Fitting a minibinder to a helical face of Helicobacter pylori beta-lactamase

How do you get a small protein to hold on to a surface made of helices, where broad aromatic rings sit among small side chains and scattered charges? The binder has to cover the greasy parts without crowding them or stranding a polar group away from water. That was the problem posed by this site on a beta-lactamase from Helicobacter pylori. Every structure and outcome I describe was computed, so the effects on binding, however plausible, remain predictions.

Here is the target sequence, which may be one domain of the protein: MAEPNPEELVDLGVKSIEAKDYIQAKKYFEKACDLKYGGGCGNLGVLYQKGEVVEKDLTKAAYFYSKACELKEGVGCKRLWSLYYYRYCSVR

And here is the starting binder, 85 residues long: DEEFFNEEELEGVDPQYVVPFRVLVAMAETEEQKEFVKVMAIEQFSEEQIKALIKFYEKLLKKHPNSPLLKKAISILKEALKELQ

Backbone model:
């Protein structure tokens, strides 16, 4: 049986979120990110930022957004900047 | 070639903090962006960790002397260290 390609893995992850199966969603996004698909890394970062699967972890969110950004996923780059700049701007 | 970053070889600093810093440095083009990356480094790293990062990147710079990313990272970290001292 052919394994889902990384784009299909992200689609399966999104469908898992719609079904409220966040553990399965995390699994699909992790696999896609391990296959160097930036969309998988970026979605994994969102799960950590929102705390839907595990306790909210902004350090892990930043880490996975940075992986997405390195893989040329522009949304990942934007989210990484937003995560740090808005945090500092809200304090100042 | 920037694939030579082996942050797991760096002792005393968690790669989960270093990789985002490096990526932010790579994206910082304006002086304002560099200033924010410097402030982020001060918030996330101790003085000792900043010293360790500078030594780590200086070691890499010896192997890759024309890397603009390494030069930019070192410059930002040295400014952060100066503010902490």
């Amino acid at each position: 049986m052919a394994e889902p390609n990384p784009e299909e893995l992200v689609d399966l992850g999104v469908k898992s979120i719609e079904a409220k199966d966040y553990i399965q969603a995390k699994k699909y996004f992790e696999k896609a990110c391990d296959l160097k698909y930036g969309g998988g890394c970026g979605n994994l970062g969102v799960l950590y930022q929102k705390g839907e699967v595990v306790e909210k972890d902004l350090t892990k969110a930043a880490y996975f957004y940075s992986k997405a950004c390195e893989l040329k996923e522009g949304v990942g780059c934007k989210r990484l900047w937003s995560l740090y700049y808005y945090r500092y701007c809200s304090v100042r | 070639d920037e694939e030579f970053f082996n942050e797991e070889e760096l002792e005393g600093v968690d790669p989960q903090y270093v990789v985002p810093f490096r990526v932010l440095v790579a994206m910082a083009e304006t002086e304002e962006q560099k200033e924010f990356v410097k402030v982020m480094a001060i918030e996330q790293f101790s003085e000792e960790q900043i010293k360790a990062l500078i030594k780590f990147y200086e070691k890499l710079l010896k192997k890759h002397p024309n890397s603009p990313l390494l030069k930019k990272a070192i410059s930002i970290l040295k400014e952060a260290l100066k503010e902490l001292q």

The binder's first helix lay along the target from T59 to Y84, and its second faced target W81, Y84, Y85 and Y88. A script made each design from the best one so far, which I will call the parent sequence. Residues belong to the binder unless I assign them to the target.

We begin with Y17F+V23I+E32D+F36I. In the first helix, Y17 rested on target T59, and V23 sat among target S66, C69, E70 and L80. In the second, F36 lay against target Y85, which E32 only grazed. Introducing these changes lowered predicted binding. F17 and I23 kept the same partners, D32 had none, and I36 spread across target W81, Y85 and Y88. The larger isoleucine may have crowded position 23, but no single change could be blamed.

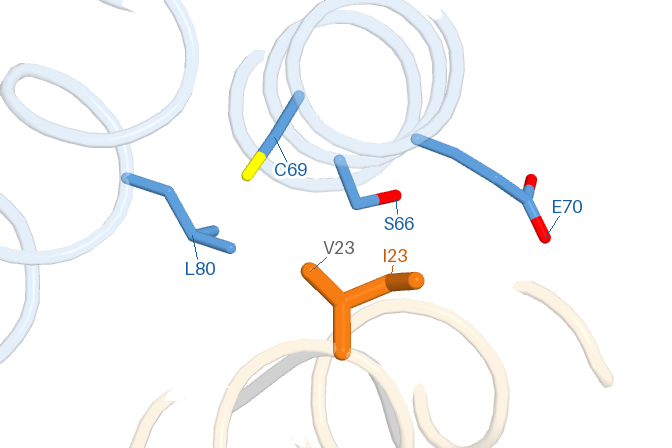
V23I beside target S66, C69, E70 and L80, with the old side chain gray, the new one orange and the target's residues blue. Each close-up shows one of several predicted models, with close polar atoms joined by dashes; only those that persist from model to model count as bonds in the text.

Next came E32S+F36M+Q44H, replacing those two neighbors of target Y85 and a glutamine at the edge of target Y84. This variant was predicted to bind about equally well. S32 lost contact, H44 skimmed target Y84 and R87, and the flexible M36 reached target W81, Y84, Y85 and Y88. Touching more residues did not in itself bring a gain.

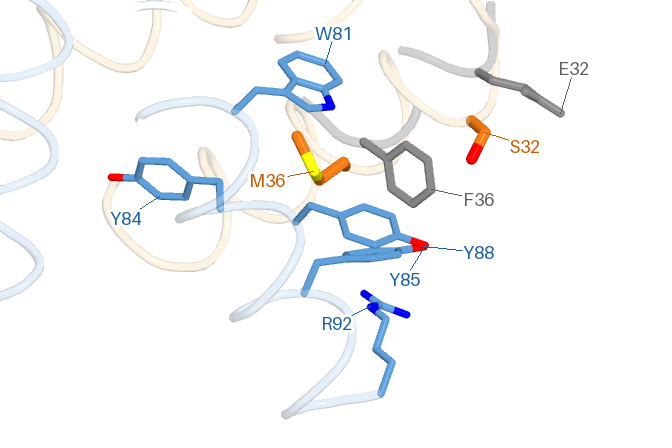
F36M and E32S with target W81, Y84, Y85, Y88 and R92.

In Q16E+R22K+Q49E, the original Q16 leaned on target Y63, R22 formed a salt bridge with target E70, and Q49 had no stable partner. The combination was predicted to be detrimental. E16 kept target Y63 and paired with target K60, but K22 let go of target E70. Lysine is shorter than arginine and lacks its broad guanidinium group, so the new salt bridge may have been a poor trade for the old.

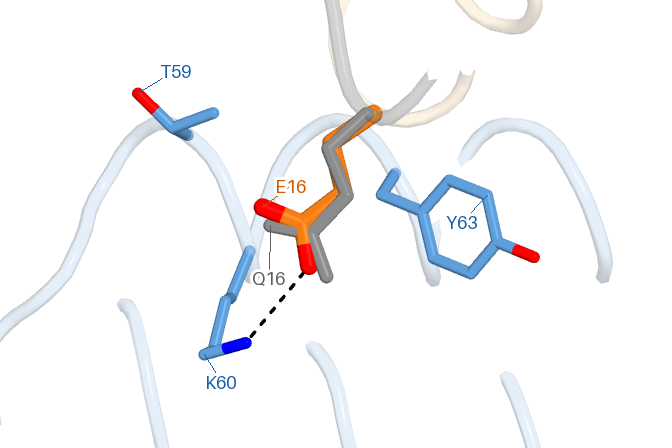
Q16E near target T59, K60 and Y63.

Then F36V was tried alone, removing the ring that lay on target Y85. In the model, this design outperformed the parent sequence by a wide margin and took its place. Valine touched target W81 and Y88 as well as Y85. My inference is that a compact side chain let the second helix settle among the target's rings more comfortably than phenylalanine had.

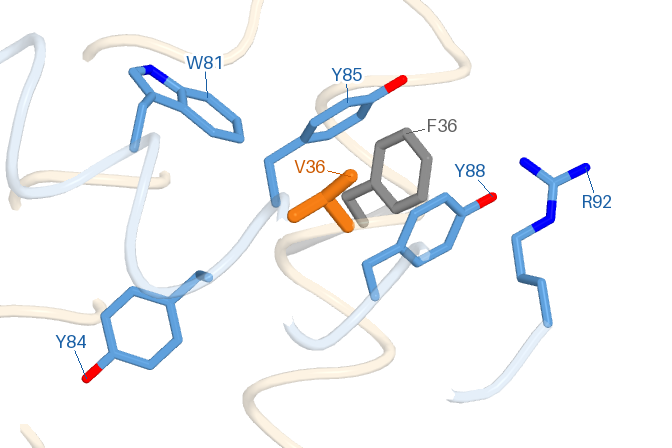
F36V with target W81, Y84, Y85, Y88 and R92.

L70A shortened a leucine in the fourth helix, out of contact with the target. Introducing it reduced predicted binding. A70 also touched nothing there, although elsewhere E32 settled onto target Y85 and Y17 lost a hydrogen bond to target T59. Any effect was presumably indirect, through the binder's own packing.

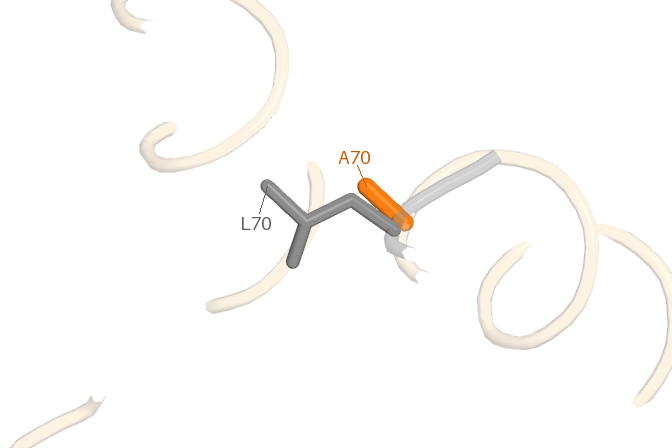
L70A, with no target residue close enough to be drawn.

L24F changed a first-helix leucine nestled against target L80, W81 and Y84. The variant was expected to bind far worse. Phenylalanine kept all those neighbors and E43 reached target Y88, but V36 came off target Y85 and Y17 lost its hydrogen bond. The rigid ring probably needed more room than was available and shifted both helices.

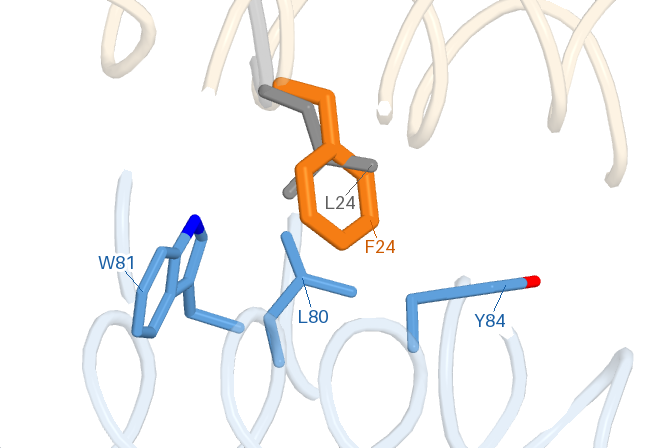
L24F among target L80, W81 and Y84.

Q33D replaced a second-helix glutamine that lay against target W81. It was predicted to be strongly detrimental. Aspartate stayed on that tryptophan and even made a hydrogen bond to target Y85, while those from Y17 to target T59 and Q44 to target Y84 disappeared. A short, charged group beside an aromatic face may have cost more in lost hydration than its new bond repaid.

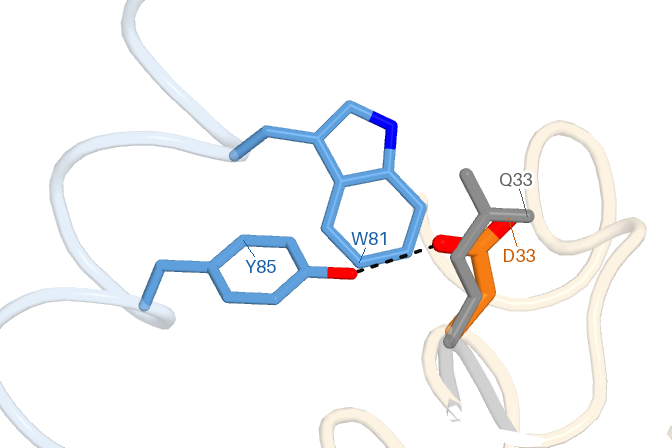
Q33D beside target W81 and Y85.

In Y17K+L60A+L70A, only the tyrosine had been at the interface, resting on target T59 and hydrogen bonding to it. The design was computed to surpass the parent sequence, and it was carried forward. K17 still lay on target T59 without the bond, and neither alanine reached the target. E32 gained target Y85 and V37 gained target W81, while Q44 lost its bond to target Y84. Since L70A had been unfavorable alone, the benefit presumably came from the other changes or from the combination.

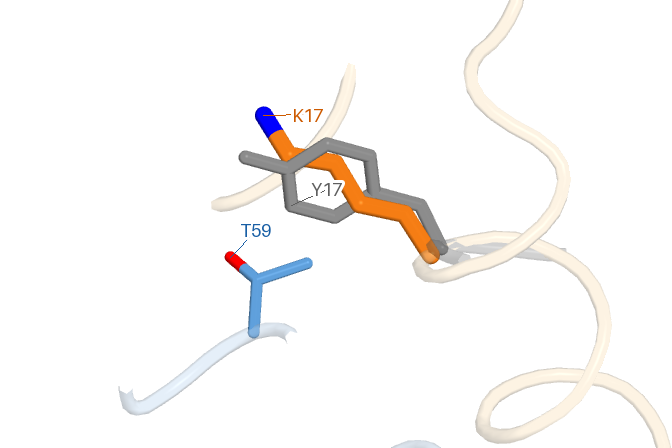
Y17K next to target T59.

D14A+E35A+E43D altered three acids. Loop residue D14 brushed target T59, E35 lay on target Y88, and E43 formed a salt bridge with target R87. Introducing the set sharply lowered predicted binding. The model could not place this binder reliably, so there were no new contacts to read. Aspartate may have been too short to reach the arginine, but that is conjecture.

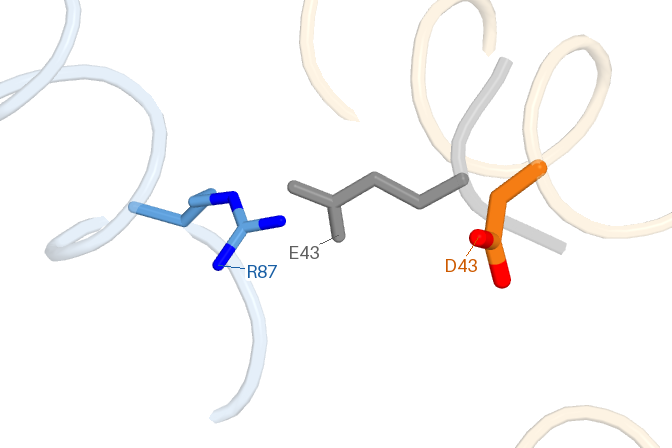
E43D near target R87, with the variant laid onto the earlier design's pose.

V23A+M40I+E43H changed the valine among target S66, C69, E70 and L80, a methionine on target Y84, and the partner of target R87. The variant bound much worse, according to the prediction. A23 retained only target S66, I40 stayed on target Y84, and H43 lay on target Y88 with no salt bridge. An underfilled space and a lost charge pair were both plausible causes.

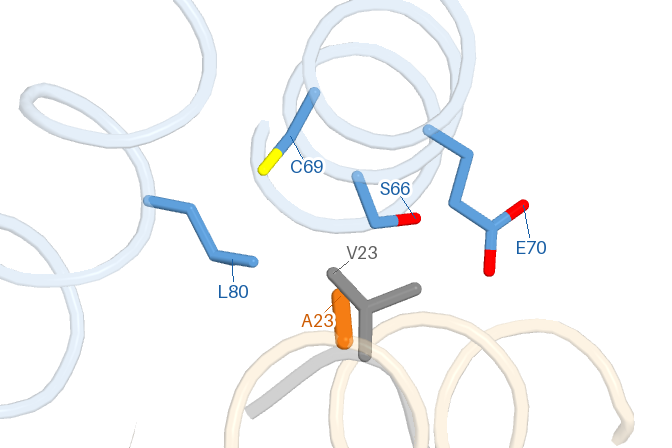
V23A with target S66, C69, E70 and L80.

V39L lengthened a second-helix residue that only just reached target Y88. It was predicted to be neutral, and the parent sequence stayed. Leucine made fuller contact with the tyrosine, which suggested that this spot had room but offered little reward for filling it.

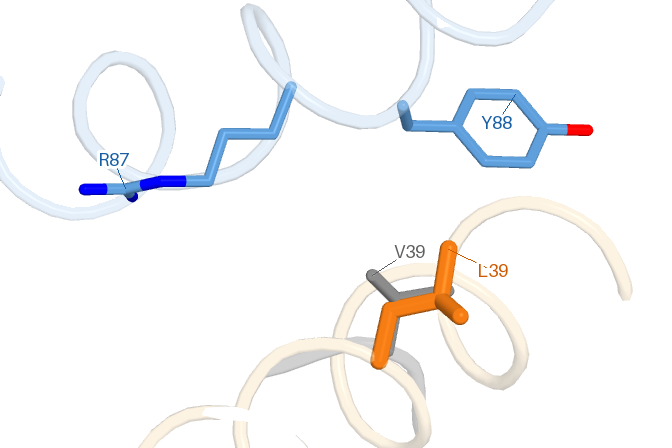
V39L beside target R87 and Y88.

Now consider A26S+V36F+V39F+K82E. By then V36 touched target W81, Y84, Y85 and Y88, V39 still skimmed target Y88, and A26 and K82 had no steady partners. The parent sequence remained the better predicted binder. F36 kept the valine's neighbors and F39 reached target R87, Y88 and V91, but E32 came off target Y85. The result agreed with the earlier preference for valine at 36, without isolating it.

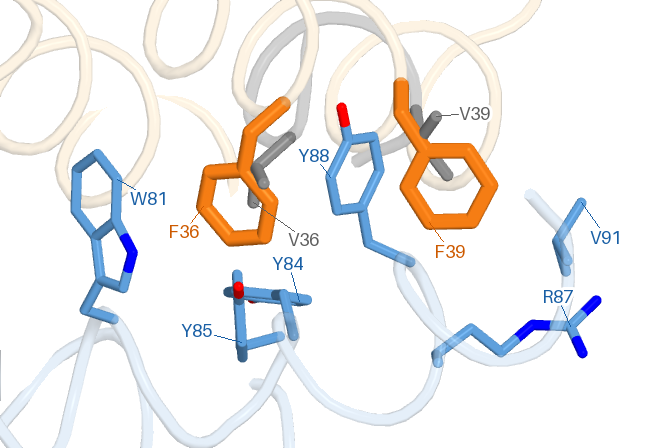
V36F and V39F with target W81, Y84, Y85, R87, Y88 and V91.

E31P replaced a second-helix residue that made no lasting contact with the target. Introducing it left predicted binding intact, and the change was not kept. Proline made no contact either. It usually disrupts helices, but was probably tolerated here because it fell near the start of one.

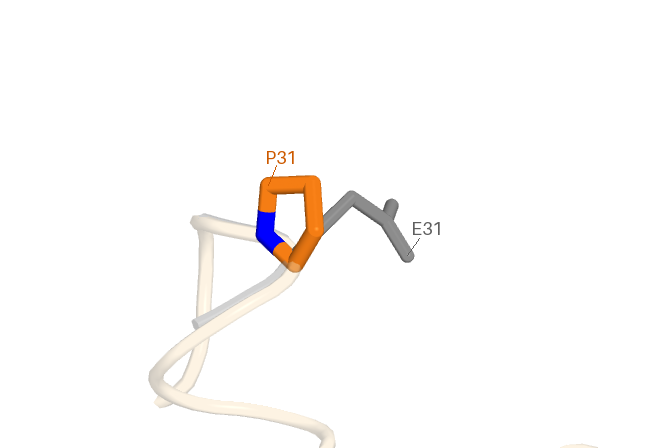
E31P, with no target residue within drawing range.

V23L+A28E+Q33N+V39L involved the valine facing target S66, C69, E70 and L80, a loop alanine grazing target W81, the glutamine on that same ring, and the valine near target Y88. This variant was expected to bind far more weakly. E28 and N33 stayed by target W81 and L39 met target Y88, but L23 and M27 both lost target C69, and P20 left target Y63 and S66. Leucine at 23 may have levered the first helix away, though the shortened residue at 33 was also suspect.

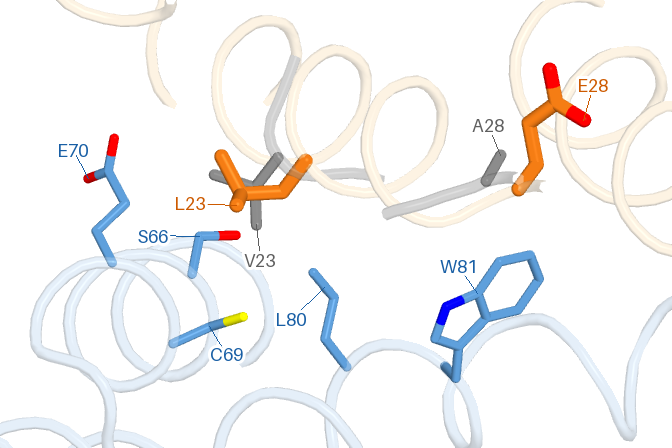
V23L and A28E with target S66, C69, E70, L80 and W81.

In K17H+L24Y+E35M+V39D, the old residues lay on target T59 at 17, target L80, W81 and Y84 at 24, and target Y88 at 35 and, lightly, 39. The set was predicted to be very detrimental. No trustworthy binding arrangement emerged, so contacts could not explain the loss. Still, tyrosine at 24 recalled the poor result with phenylalanine.

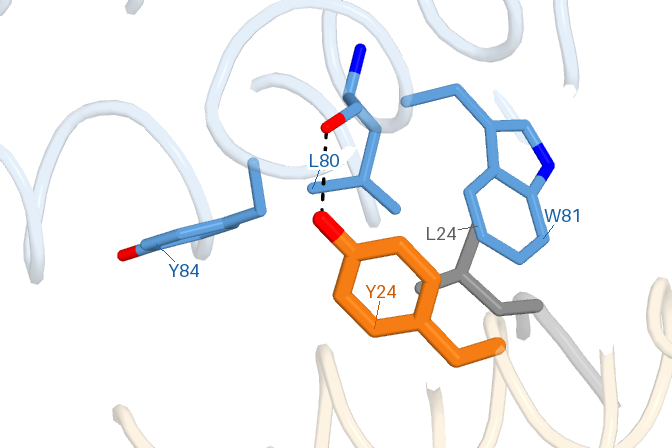
L24Y with target L80, W81 and Y84.

P15D+P20V+V39I removed two first-helix prolines and the valine near target Y88. P15 skimmed target Y63, while P20 fitted against target A62, Y63 and S66. The parent sequence kept the advantage in predicted binding. D15 had no partner, V20 exchanged target S66 for Y84, and I39 lay on target Y88. The prolines may have helped shape this end of the helix to the surface.

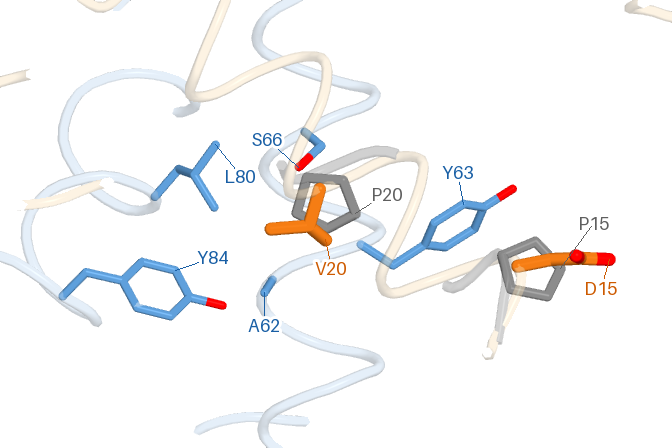
P20V and P15D with target A62, Y63, S66, L80 and Y84.

V23M+E32I+Q33W+E35W again changed the valine spanning target S66 to L80, along with E32 on target Y85 and Y88, Q33 on target W81, and E35 on target Y88. Introducing these lowered predicted binding greatly. W33 added target Y85 and W35 added target C89, but M23 lost target L80 and I32 lost contact altogether. The extra bulk seemed to come at the expense of the existing fit.

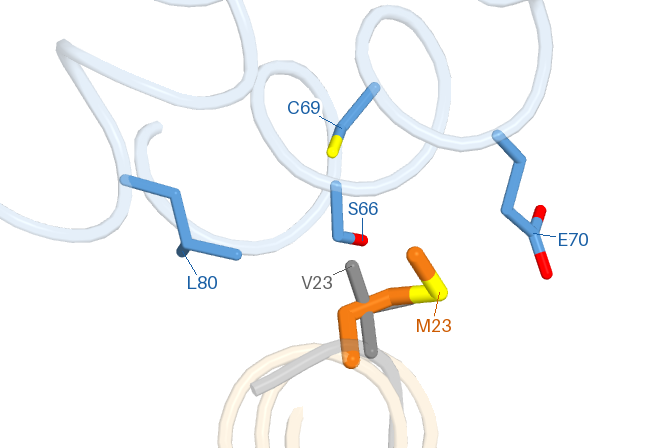
V23M with target S66, C69, E70 and L80.

In D1S+V18A+V39L+H64N, only V39 had touched the target, lightly, at Y88. The variant was predicted to bind better and became the parent sequence. L39 lay against that tyrosine and E43 gained a hydrogen bond to it, while the other new residues stayed clear of the target. V39L alone had been neutral, and the same bond had appeared in much poorer designs, so the contacts did not explain the gain.

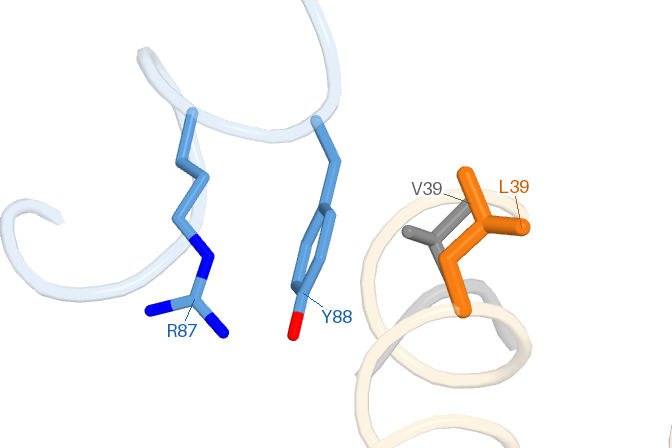
V39L with target R87 and Y88.

Q16S+M27L+E35M+V36L changed Q16 on target Y63, M27 on target C69, C77 and W81, the now unpartnered E35, and V36 on target W81, Y84 and Y85. It was predicted to be detrimental. S16 kept its neighbor and M35 brushed target R92, but L27 no longer reached target C77, and L36 traded target Y84 for Y88. Lost reach at 27 or added bulk at 36 could have been responsible.

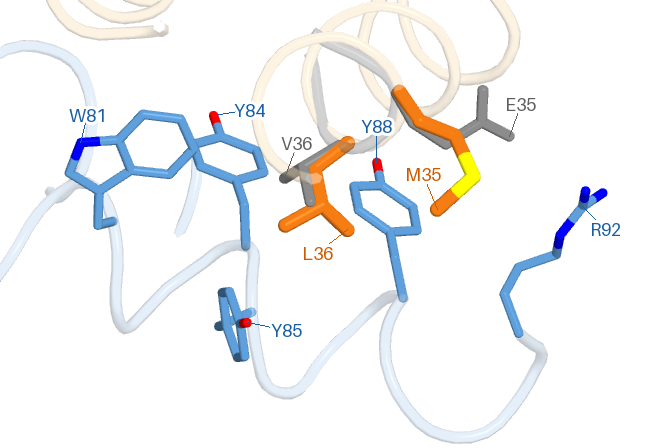
V36L and E35M with target W81, Y84, Y85, Y88 and R92.

The best design overall therefore carried D1S+Y17K+V18A+F36V+V39L+L60A+H64N+L70A. Its interface was modelled with confidence, and it was predicted to bind far better than the starting binder.

Here is its sequence: SEEFFNEEELEGVDPQKAVPFRVLVAMAETEEQKEVVKLMAIEQFSEEQIKALIKFYEKALKKNPNSPLAKKAISILKEALKELQ

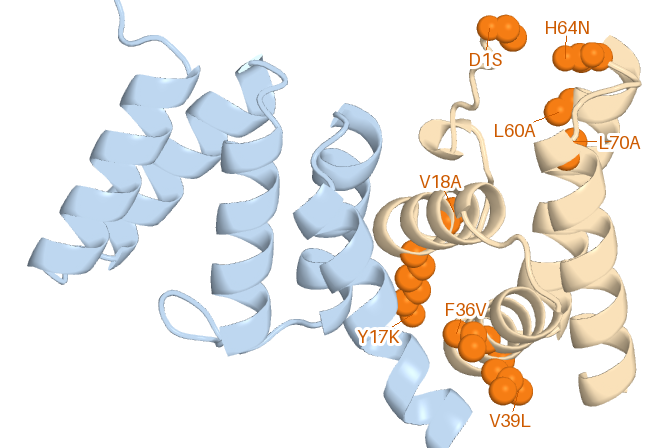
The whole final complex, with the target pale blue, the binder pale orange and the side chains that differ from the start as orange spheres.

So what did this target want? The predictions favored compact, nonpolar side chains fitted closely to its surface. On the first helix, that meant P20 against target A62, Y63 and S66, V23 between target S66 and L80, and L24 against target L80, W81 and Y84, with the longer M27 reaching target C69, C77 and W81. On the second, it meant neutral Q33 on target W81, a small valine at 36 among the target's rings, and L39 and M40 covering target Y88 and Y84. Long charged side chains completed the interface, R22 pairing with target E70 and E43 with target R87.

The clearest things to avoid, each tested alone, were phenylalanine at 24 or 36 and aspartate at 33. Designs that resized V23 or gave up either salt bridge also fared worse, though always alongside other changes. Above all, the predictions favored side chains of the right size over those that simply touched more of the target.